Target, a phasin domain-containing protein from Arhodomonas aquaeolei: METGPETPSMPRPDWSAMLTPQRELMEAWLGFAEQLTRLHMDTMRRCMELALEETRCMMAVHDERSLQDYWQHQRGFLEELDTTIGQELQGVRSLGERLAREVTHTAPAGEGETRANDAA

Starting binder, a nanobody (VHH): QVQLVESGGGLVQAGGSLRLSCAASESISSLHAVGWFRQAPGPEREFVATINVEDDSTYYRNSVKGRFTISRDNAKNTVYLQMNNMKPEDTAVYYCAAQLNPGLFYPGSIDYWGQGTQVTVSS

Backbone model:
């Protein structure tokens, strides 16, 4: 019943050494996911704050003077929104570059580990 | 805990240059991001520039891109804002700001503020 002929007489594997690259890749991915989630939630919170402030500004319009104030506020609102989105995009890029570096340093040798970053 | 001290403010003519320094009382490597806000006469501090301490990536307000440069010197625990081709609209009190944890760089996320330094651009 045992199909032992195909079970090679392998040395007893060091499970921690065999699993260490997989664990490091998983940890890198989890760290990336956690930070990306935090970044997206911060962005969502900030965008909601800006939207609520914009709504309050619109509700304050009741005459021609307050309408002029509202129009002048719009440039500032757009600048804050642009800053928020730009920082989000830069943050995503930075997180992606960090993950890529962690993955390439963890990847098994045999795929051109002669890159310049290995040179001192 | 972390104290931020700005210096380098003053009067400059339009088209001139000025460099602000922000010295931290502790290593800036313990921070996530450091940057600058400014407040003109009026209600709100506006974002100017930030540098991520972990990867040195930078982000600038659109109106200052190409004119302002943020950099850091870990050995001196100092962040610099080099302001070139200054315009009267850049007149404001400039505040150094620091953030401990990852996230967007805006006034609500700042953990430490400096005292502010006045920058005045005459036309």
């Amino acid at each position: 019943m045992e199909t032992g002929p195909e079970t090679p007489s392998m040395p007893r594997p060091d499970w921690s050494a065999m699993l260490t690259p997989q664990r490091e890749l998983m940890e890198a991915w989890l760290g990336f996911a956690e930070q990306l989630t935090r970044l997206h939630m911060d962005t969502m919170r900030r965008c909601m704050e800006l939207a609520l402030e914009e709504t309050r500004c619109m509700m304050a319009v009741h005459d021609e003077r307050s309408l002029q104030d509202y129009w002048q506020h719009q440039r500032g609102f757009l600048e804050e929104l642009d800053t928020t989105i730009g920082q989000e995009l830069q943050g995503v890029r930075s997180l992606g570059e960090r993950l890529a570096r962690e993955v390439t340093h963890t990847a098994p040798a045999g795929e051109g580990e002669t890159r310049a970053n290995d040179a001192a | 805990q972390v104290q931020l001290v700005e210096s380098g403010g003053g009067l400059v003519q339009a088209g001139g240059s000025l460099r602000l320094s922000c010295a931290a009382s502790e290593s800036i490597s313990s921070l996530h991001a450091v940057g600058w806000f400014r407040q003109a006469p009026g209600p709100e501090r506006e974002f100017v520039a930030t540098i991520n301490v972990e990867d040195d990536s930078t982000y600038y307000r659109n109106s200052v891109k190409g004119r302002f440069t943020i950099s850091r010197d870990n050995a001196k625990n100092t962040v610099y804002l080099q302001m070139n081709n200054m315009k009267p609209e850049d007149t404001a009190v400039y505040y150094c700001a620091a953030q401990l944890n990852p996230g967007l760089f805006y006034p609500g996320s700042i953990d430490y503020w400096g005292q502010g330094t006045q920058v005045t651009v005459s036309s």

The site lies on the target's helices. At the start, the binder's CDR3 loop sets L104 against target L39, D42, T43, R46 and Q87. In CDR2, Y59 rests on target T83, G86 and Q87, while framework R61 forms a salt bridge with target E79.

All structures and binding effects here are computed, and none is measured. Residues are numbered sequentially along each chain, not by an antibody scheme. Every change is in the binder, and each mutant is built on and compared with the reference, the best design so far.

## Mutant 1: D55Y/F105L

What happens with tyrosine at CDR2 position 55 and leucine at CDR3 position 105?

Result: Computed binding goes down sharply. Binder D55 only grazes target S94, while the F105 backbone hydrogen-bonds to target Q87. The mutant cannot be placed reliably, so no new contacts show which change does the damage.

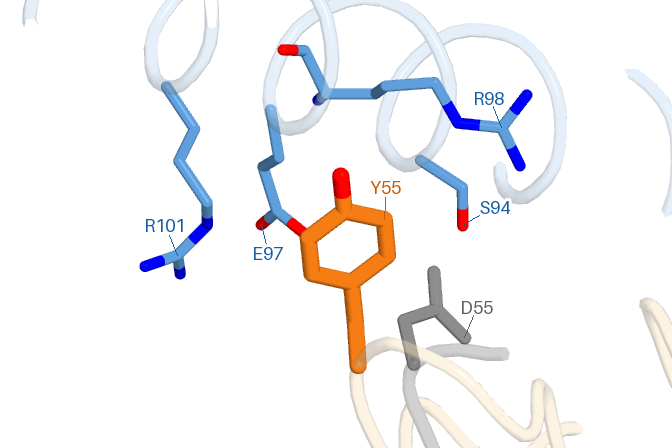
D55Y near target S94, E97 and R98, with the old side chain gray, the new one orange and target residues blue. These views use one predicted model apiece and draw its polar contacts as dashes; some don't hold up in repeat predictions, and the text doesn't count them.

## Mutant 2: Y59T/Y106S

How do small hydroxyl side chains compare with these CDR2 and CDR3 tyrosines?

Result: Predicted affinity is lower. Binder T59 keeps target Q87 but loses T83 and G86, and S106 trades packing against target R46 for a hydrogen bond to R45. Lost aromatic surface probably outweighs that bond.

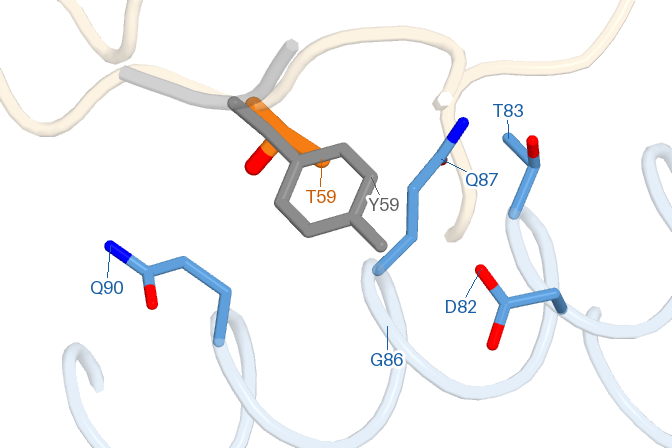
Y59T beside target T83, G86 and Q87.

## Mutant 3: P102F

What does phenylalanine do in place of this CDR3 proline?

Result: It is predicted to strengthen binding, and the mutant becomes the reference. Proline only brushes target R38. Phenylalanine lies against target Q35, L39, G91 and L95, and its backbone hydrogen-bonds to R38. The ring appears to fill a largely nonpolar patch where the glycine leaves room. Elsewhere, binder Y59 gains a hydrogen bond to the target D82 backbone, and binder R61 a salt bridge with target E80.

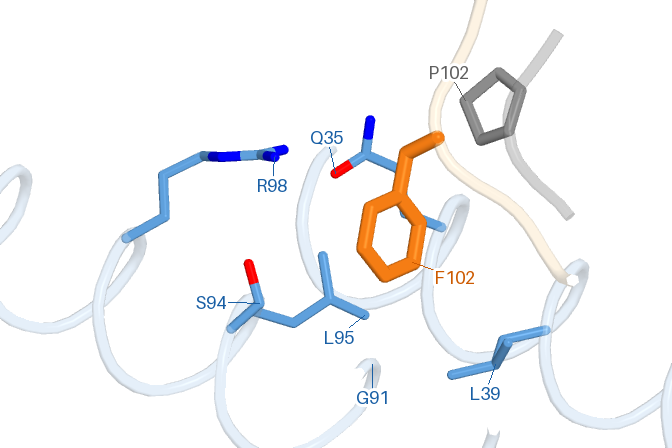
P102F beside target Q35, L39, G91 and L95.

## Mutant 4: Y59W/S109T

What follows from a larger ring in CDR2 and an extra methyl group in CDR3?

Result: The pair is disfavored by the calculation. Tryptophan keeps target G86 and Q87 and reaches Q90, but gives up T83 and the D82 backbone bond. Binder position 109 stays peripheral, skimming target D42 instead of R38, so the ring is the likelier cause.

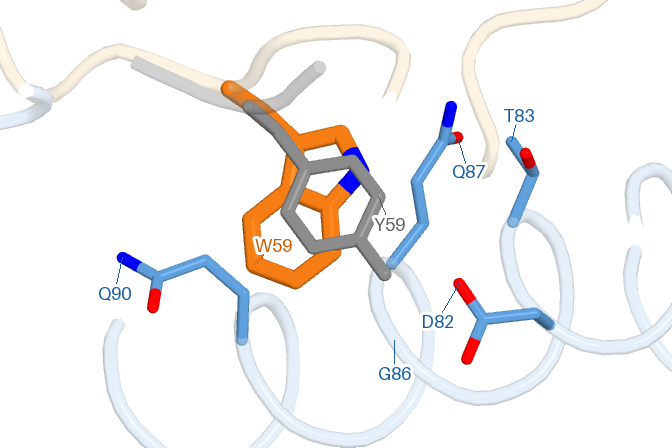
Y59W near target D82, T83, Q87 and Q90.

## Mutant 5: Y59L/F102Y

What if CDR2 takes a leucine while the CDR3 ring gains a hydroxyl?

Result: Predicted affinity is much lower. Binder L59 meets target Q87 and Q90 but loses D82, T83 and G86. Binder Y102 loses target G91 and the hydrogen bond to R38. The hydroxyl may fit that patch poorly, though either change could be responsible.

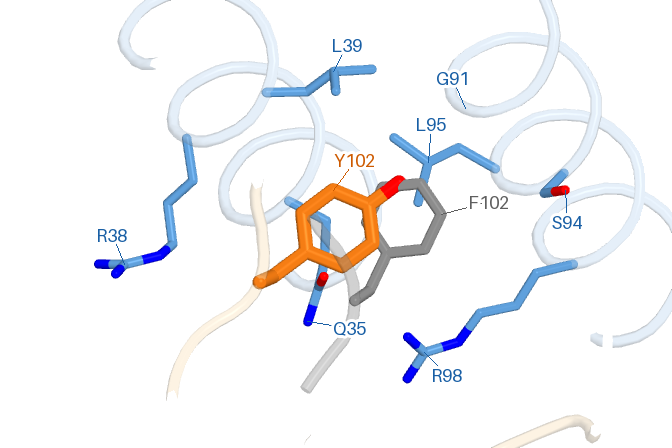
F102Y among target Q35, L39, G91 and L95.

## Mutant 6: Y59E

How does a negative charge fare at this CDR2 position?

Result: Computed binding goes down. Glutamate only skims target G86, Q87 and Q90, without tyrosine's packing or bond to D82. Binder R61 also loses its salt bridge with target E80. This uncharged stretch of helix seems to suit a flat ring better than a carboxylate.

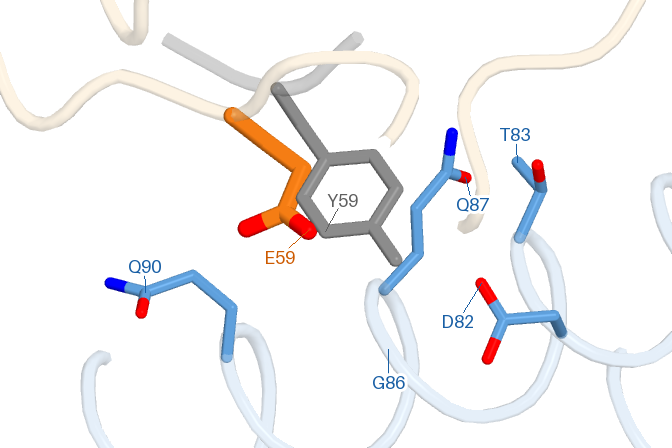
Y59E beside target G86, Q87 and Q90.

## Mutant 7: F105W/Y106R

What do neighboring tryptophan and arginine bring to CDR3?

Result: They are predicted to weaken binding greatly. In the reference, the F105 backbone bonds to target Q87 and Y106 lies against target D42. Arginine could in principle pair with that aspartate, but no dependable complex emerges to inspect.

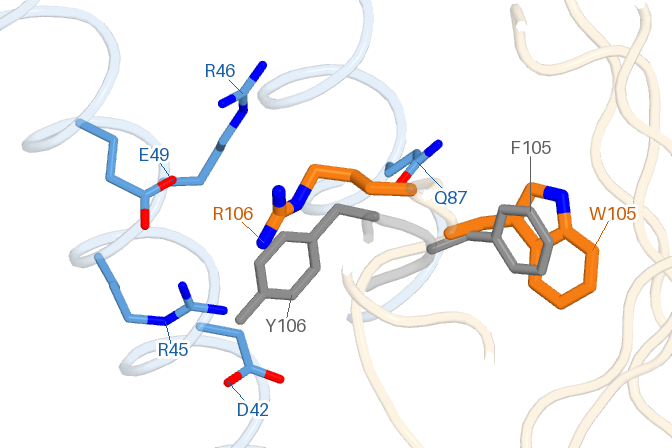
F105W/Y106R near target D42, R46 and Q87.

## Mutant 8: N52E/N101Q

What comes of lengthening these CDR2 and CDR3 asparagines, one into an acid?

Result: Predicted affinity is higher, and both changes join the reference. Binder N52 has no stable partner, and E52 merely grazes target S94. Position 101 brushes target R38 before and after, while binder Y59 loses its bond to target D82. These contacts do not explain the gain.

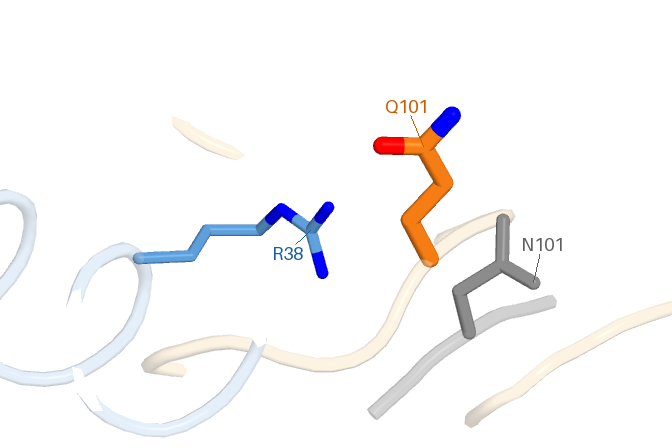
N101Q beside target R38.

## Mutant 9: T58W

How does a bulky ring compare with this CDR2 threonine?

Result: Computed binding is about the same, and the reference keeps T58. Both residues hydrogen-bond to target Q90 through the backbone, which may be why the side chain matters little.

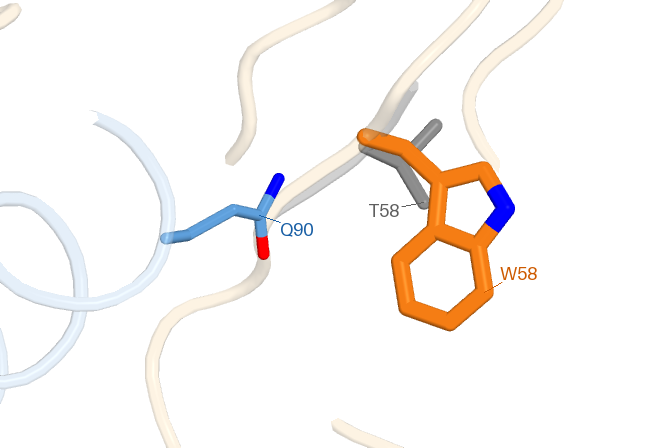
T58W near target Q90.

## Mutant 10: D55S/G103S

What happens when serine replaces a CDR2 aspartate and a CDR3 glycine?

Result: The pair is favored by the calculation and enters the reference. Position 55 has no lasting contact either way. Where G103 only skims target L39 and D42, S103 nestles against target R38 and hydrogen-bonds to its backbone and to D42. A small hydroxyl plausibly suits this polar spot, though G103S is not tested alone.

Binder S57 and Y106 also gain hydrogen bonds to target Q90 and D42, respectively. Binder E54 loses its salt bridge with target R98, and L104 its backbone bond to target D42.

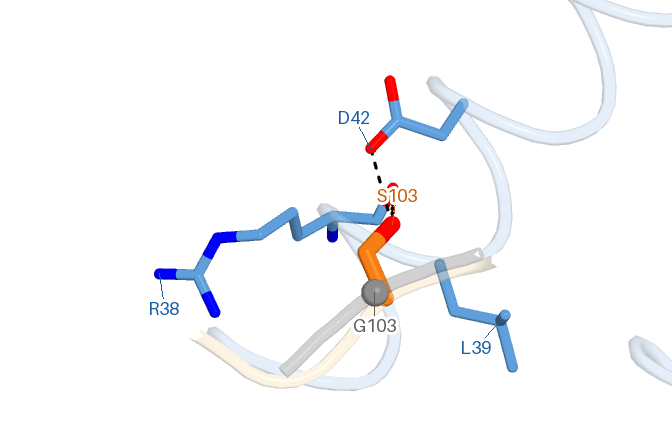
G103S beside target R38, L39 and D42.

## Mutant 11: L104P

What does proline do in place of this CDR3 leucine?

Result: Computed binding goes down steeply. Leucine spans target D42, R46, T84 and Q87, whereas proline contacts L39, D42 and T43. Binder S103 also loses its bond to the target R38 backbone. Proline's short reach and constrained backbone probably cost more than binder E54 recovers through salt bridges to target R98 and R101.

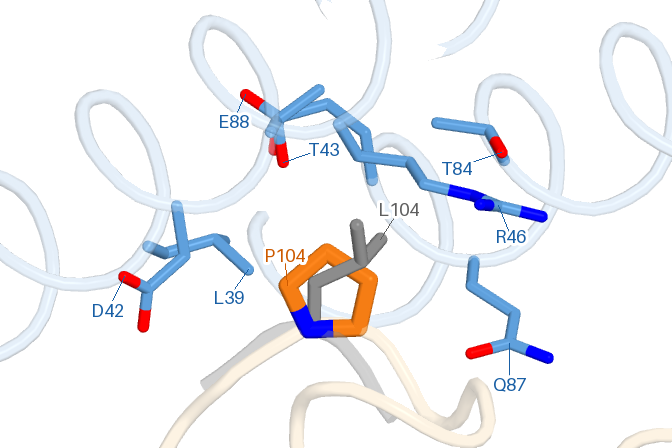
L104P among target D42, R46, T84 and Q87.

## Mutant 12: T58N

Does an amide at CDR2 position 58 make a difference?

Result: Predicted affinity is essentially unchanged, so the reference stands. As with tryptophan, the backbone bond to target Q90 persists, again suggesting a tolerant position.

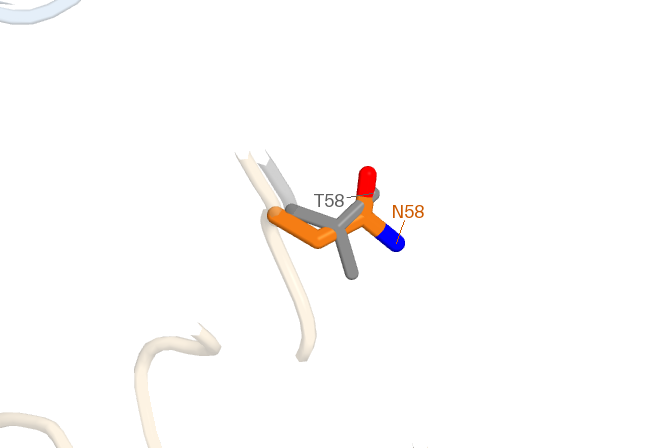
Close-up of T58N.

## Mutant 13: Y59H

How does histidine's ring compare with tyrosine's in CDR2?

Result: It is strongly disfavored by the calculation. Tyrosine now covers target G86, Q87 and Q90, while histidine holds no stable contact. The smaller, more polar ring apparently cannot supply the same packing.

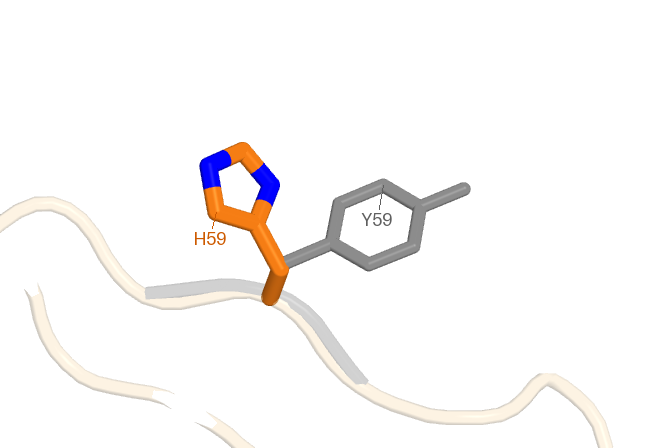
Y59H, with the old binder laid onto the new pose.

## Mutant 14: S57K/F102I

What do lysine in CDR2 and isoleucine in CDR3 do together?

Result: They are predicted to weaken binding substantially. Binder K57 exchanges serine's hydrogen bond to target Q90 for a salt bridge with E97, but sits near the target's positive R93. Binder I102 keeps target G91 and L95, shifting from Q35, R38 and L39 toward S94 and R98. Binder S103 also loses its hold on target R38, so disruption in both loops may contribute.

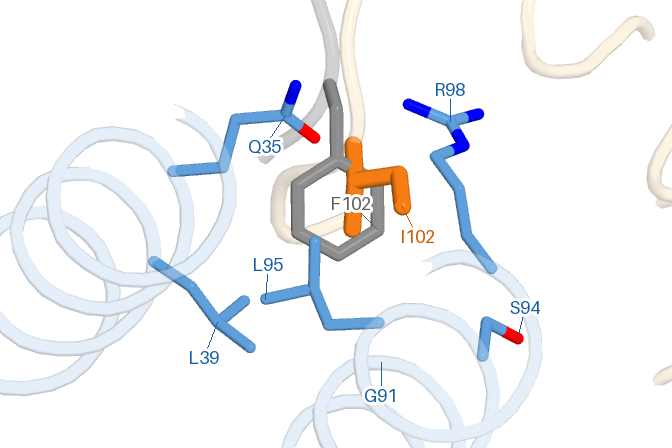
F102I near target L39, G91, L95 and R98.

## Mutant 15: E54K/S103Y

What follows a charge reversal in CDR2 plus a larger side chain in CDR3?

Result: Predicted affinity is far lower. Binder E54 only grazes target R98, and K54 finds no regular partner. Binder Y103 lies against target R38 and D42 without serine's hydrogen bonds, perhaps because its hydroxyl sits too far out. The charge reversal may also play a part.

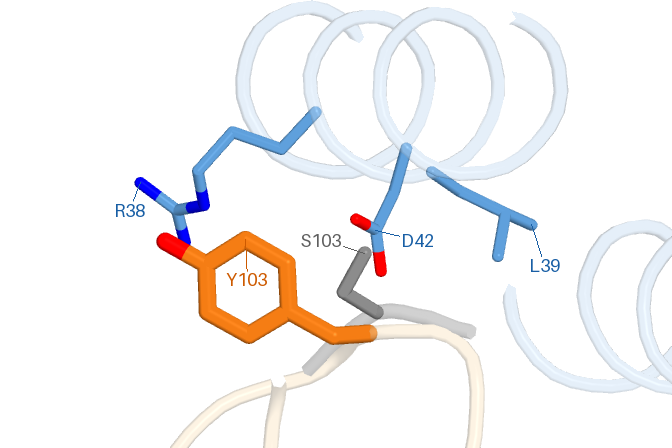
S103Y beside target R38, L39 and D42.

## Mutant 16: F102S/Y106W

What if one CDR3 ring gives way to serine while another grows?

Result: Computed binding goes down heavily, and the mutant has no trustworthy placement. In the reference, F102 covers the patch around target L39 and L95, while Y106 bonds to target D42 and leans on R46. Vacating the patch is a plausible cause, but its effect cannot be separated from that of Y106W.

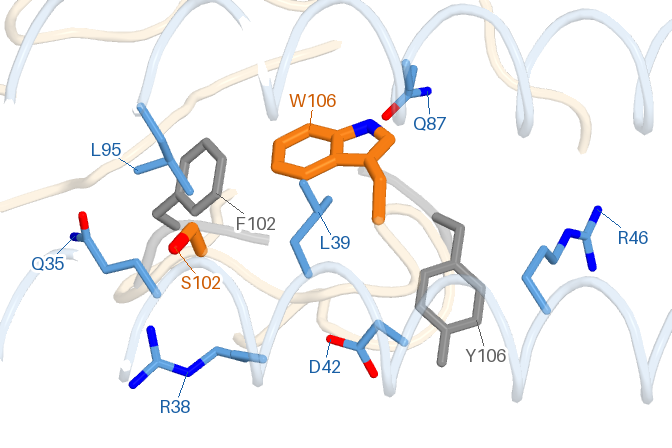
F102S/Y106W, laid onto the earlier design's pose, near target L39, D42, R46 and L95.

## Mutant 17: S57T/F105T

How does threonine fare at these CDR2 and CDR3 positions?

Result: The calculation strongly disfavors the pair. Binder S57 hydrogen-bonds to target Q90, and the F105 backbone to target Q87. The mutant's position is too uncertain to tell what becomes of either bond.

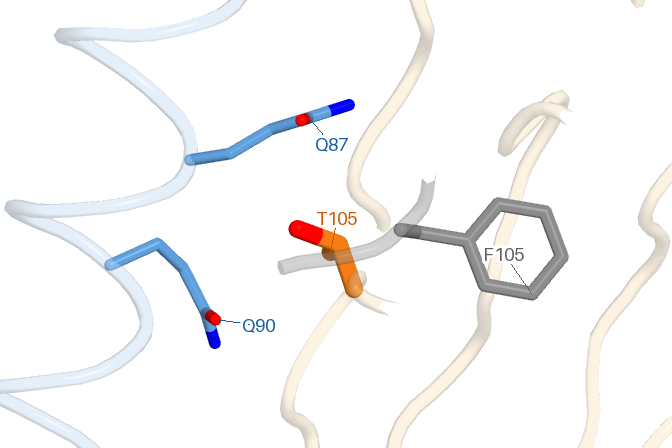
F105T near target Q87 and Q90.

## Mutant 18: Q101W/F105H

What do tryptophan and histidine do at these CDR3 positions?

Result: Predicted affinity is much lower. In the reference, Q101 rests against and hydrogen-bonds to target R38, and the F105 backbone bonds to target Q87. As with every mutant lacking F105, no reliable complex is found. Its ring may support the loop's shape, although it is never changed alone.

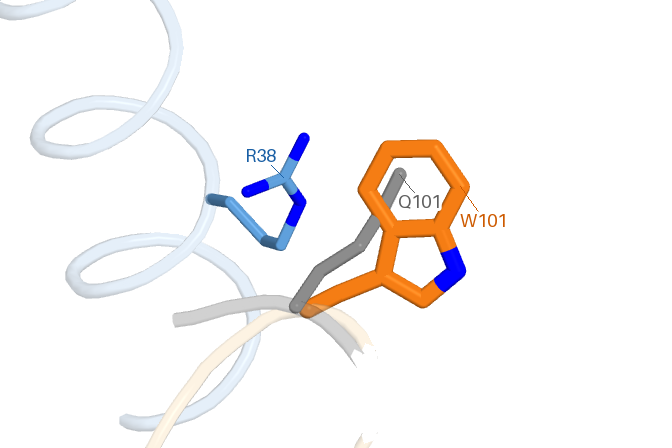
Q101W, laid onto the earlier design's pose, beside target R38.

## The resulting design

The best design is mutant 10, which carries N52E/D55S/N101Q/P102F/G103S and has much higher predicted affinity than the start.

Its sequence: QVQLVESGGGLVQAGGSLRLSCAASESISSLHAVGWFRQAPGPEREFVATIEVESDSTYYRNSVKGRFTISRDNAKNTVYLQMNNMKPEDTAVYYCAAQLQFSLFYPGSIDYWGQGTQVTVSS

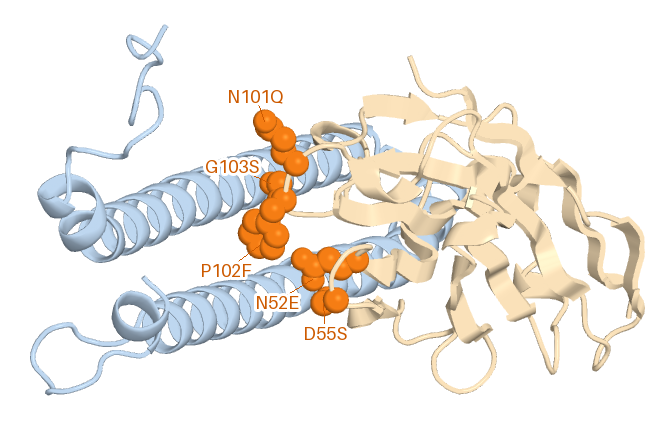
The whole final complex, with the target pale blue, the binder pale orange and side chains that differ from the start as orange spheres.

## What this target wants

In CDR3, the predictions favor phenylalanine at 102 for the patch around target L39, G91 and L95, and leucine at 104 to reach from target R46 to Q87. Polar binder residues meet the charged surface alongside: Q101 bonds to target R38, Y106 to target D42, and the small S103 to both. The evidence for these polar choices, and for keeping F105, comes from paired changes.

In CDR2, they favor tyrosine at 59, over target G86, Q87 and Q90, above every replacement tried. Binder S57 and the backbone of position 58 bond to target Q90, and in the final model E52 pairs with target R98. The framework adds R61 against the target's acidic E79 and E80.

The predictions argue against replacing Y59 or putting proline at 104 and, less directly, against altering F102, F105 or Y106 or enlarging S103. Position 58 accepts both tryptophan and asparagine with little computed effect.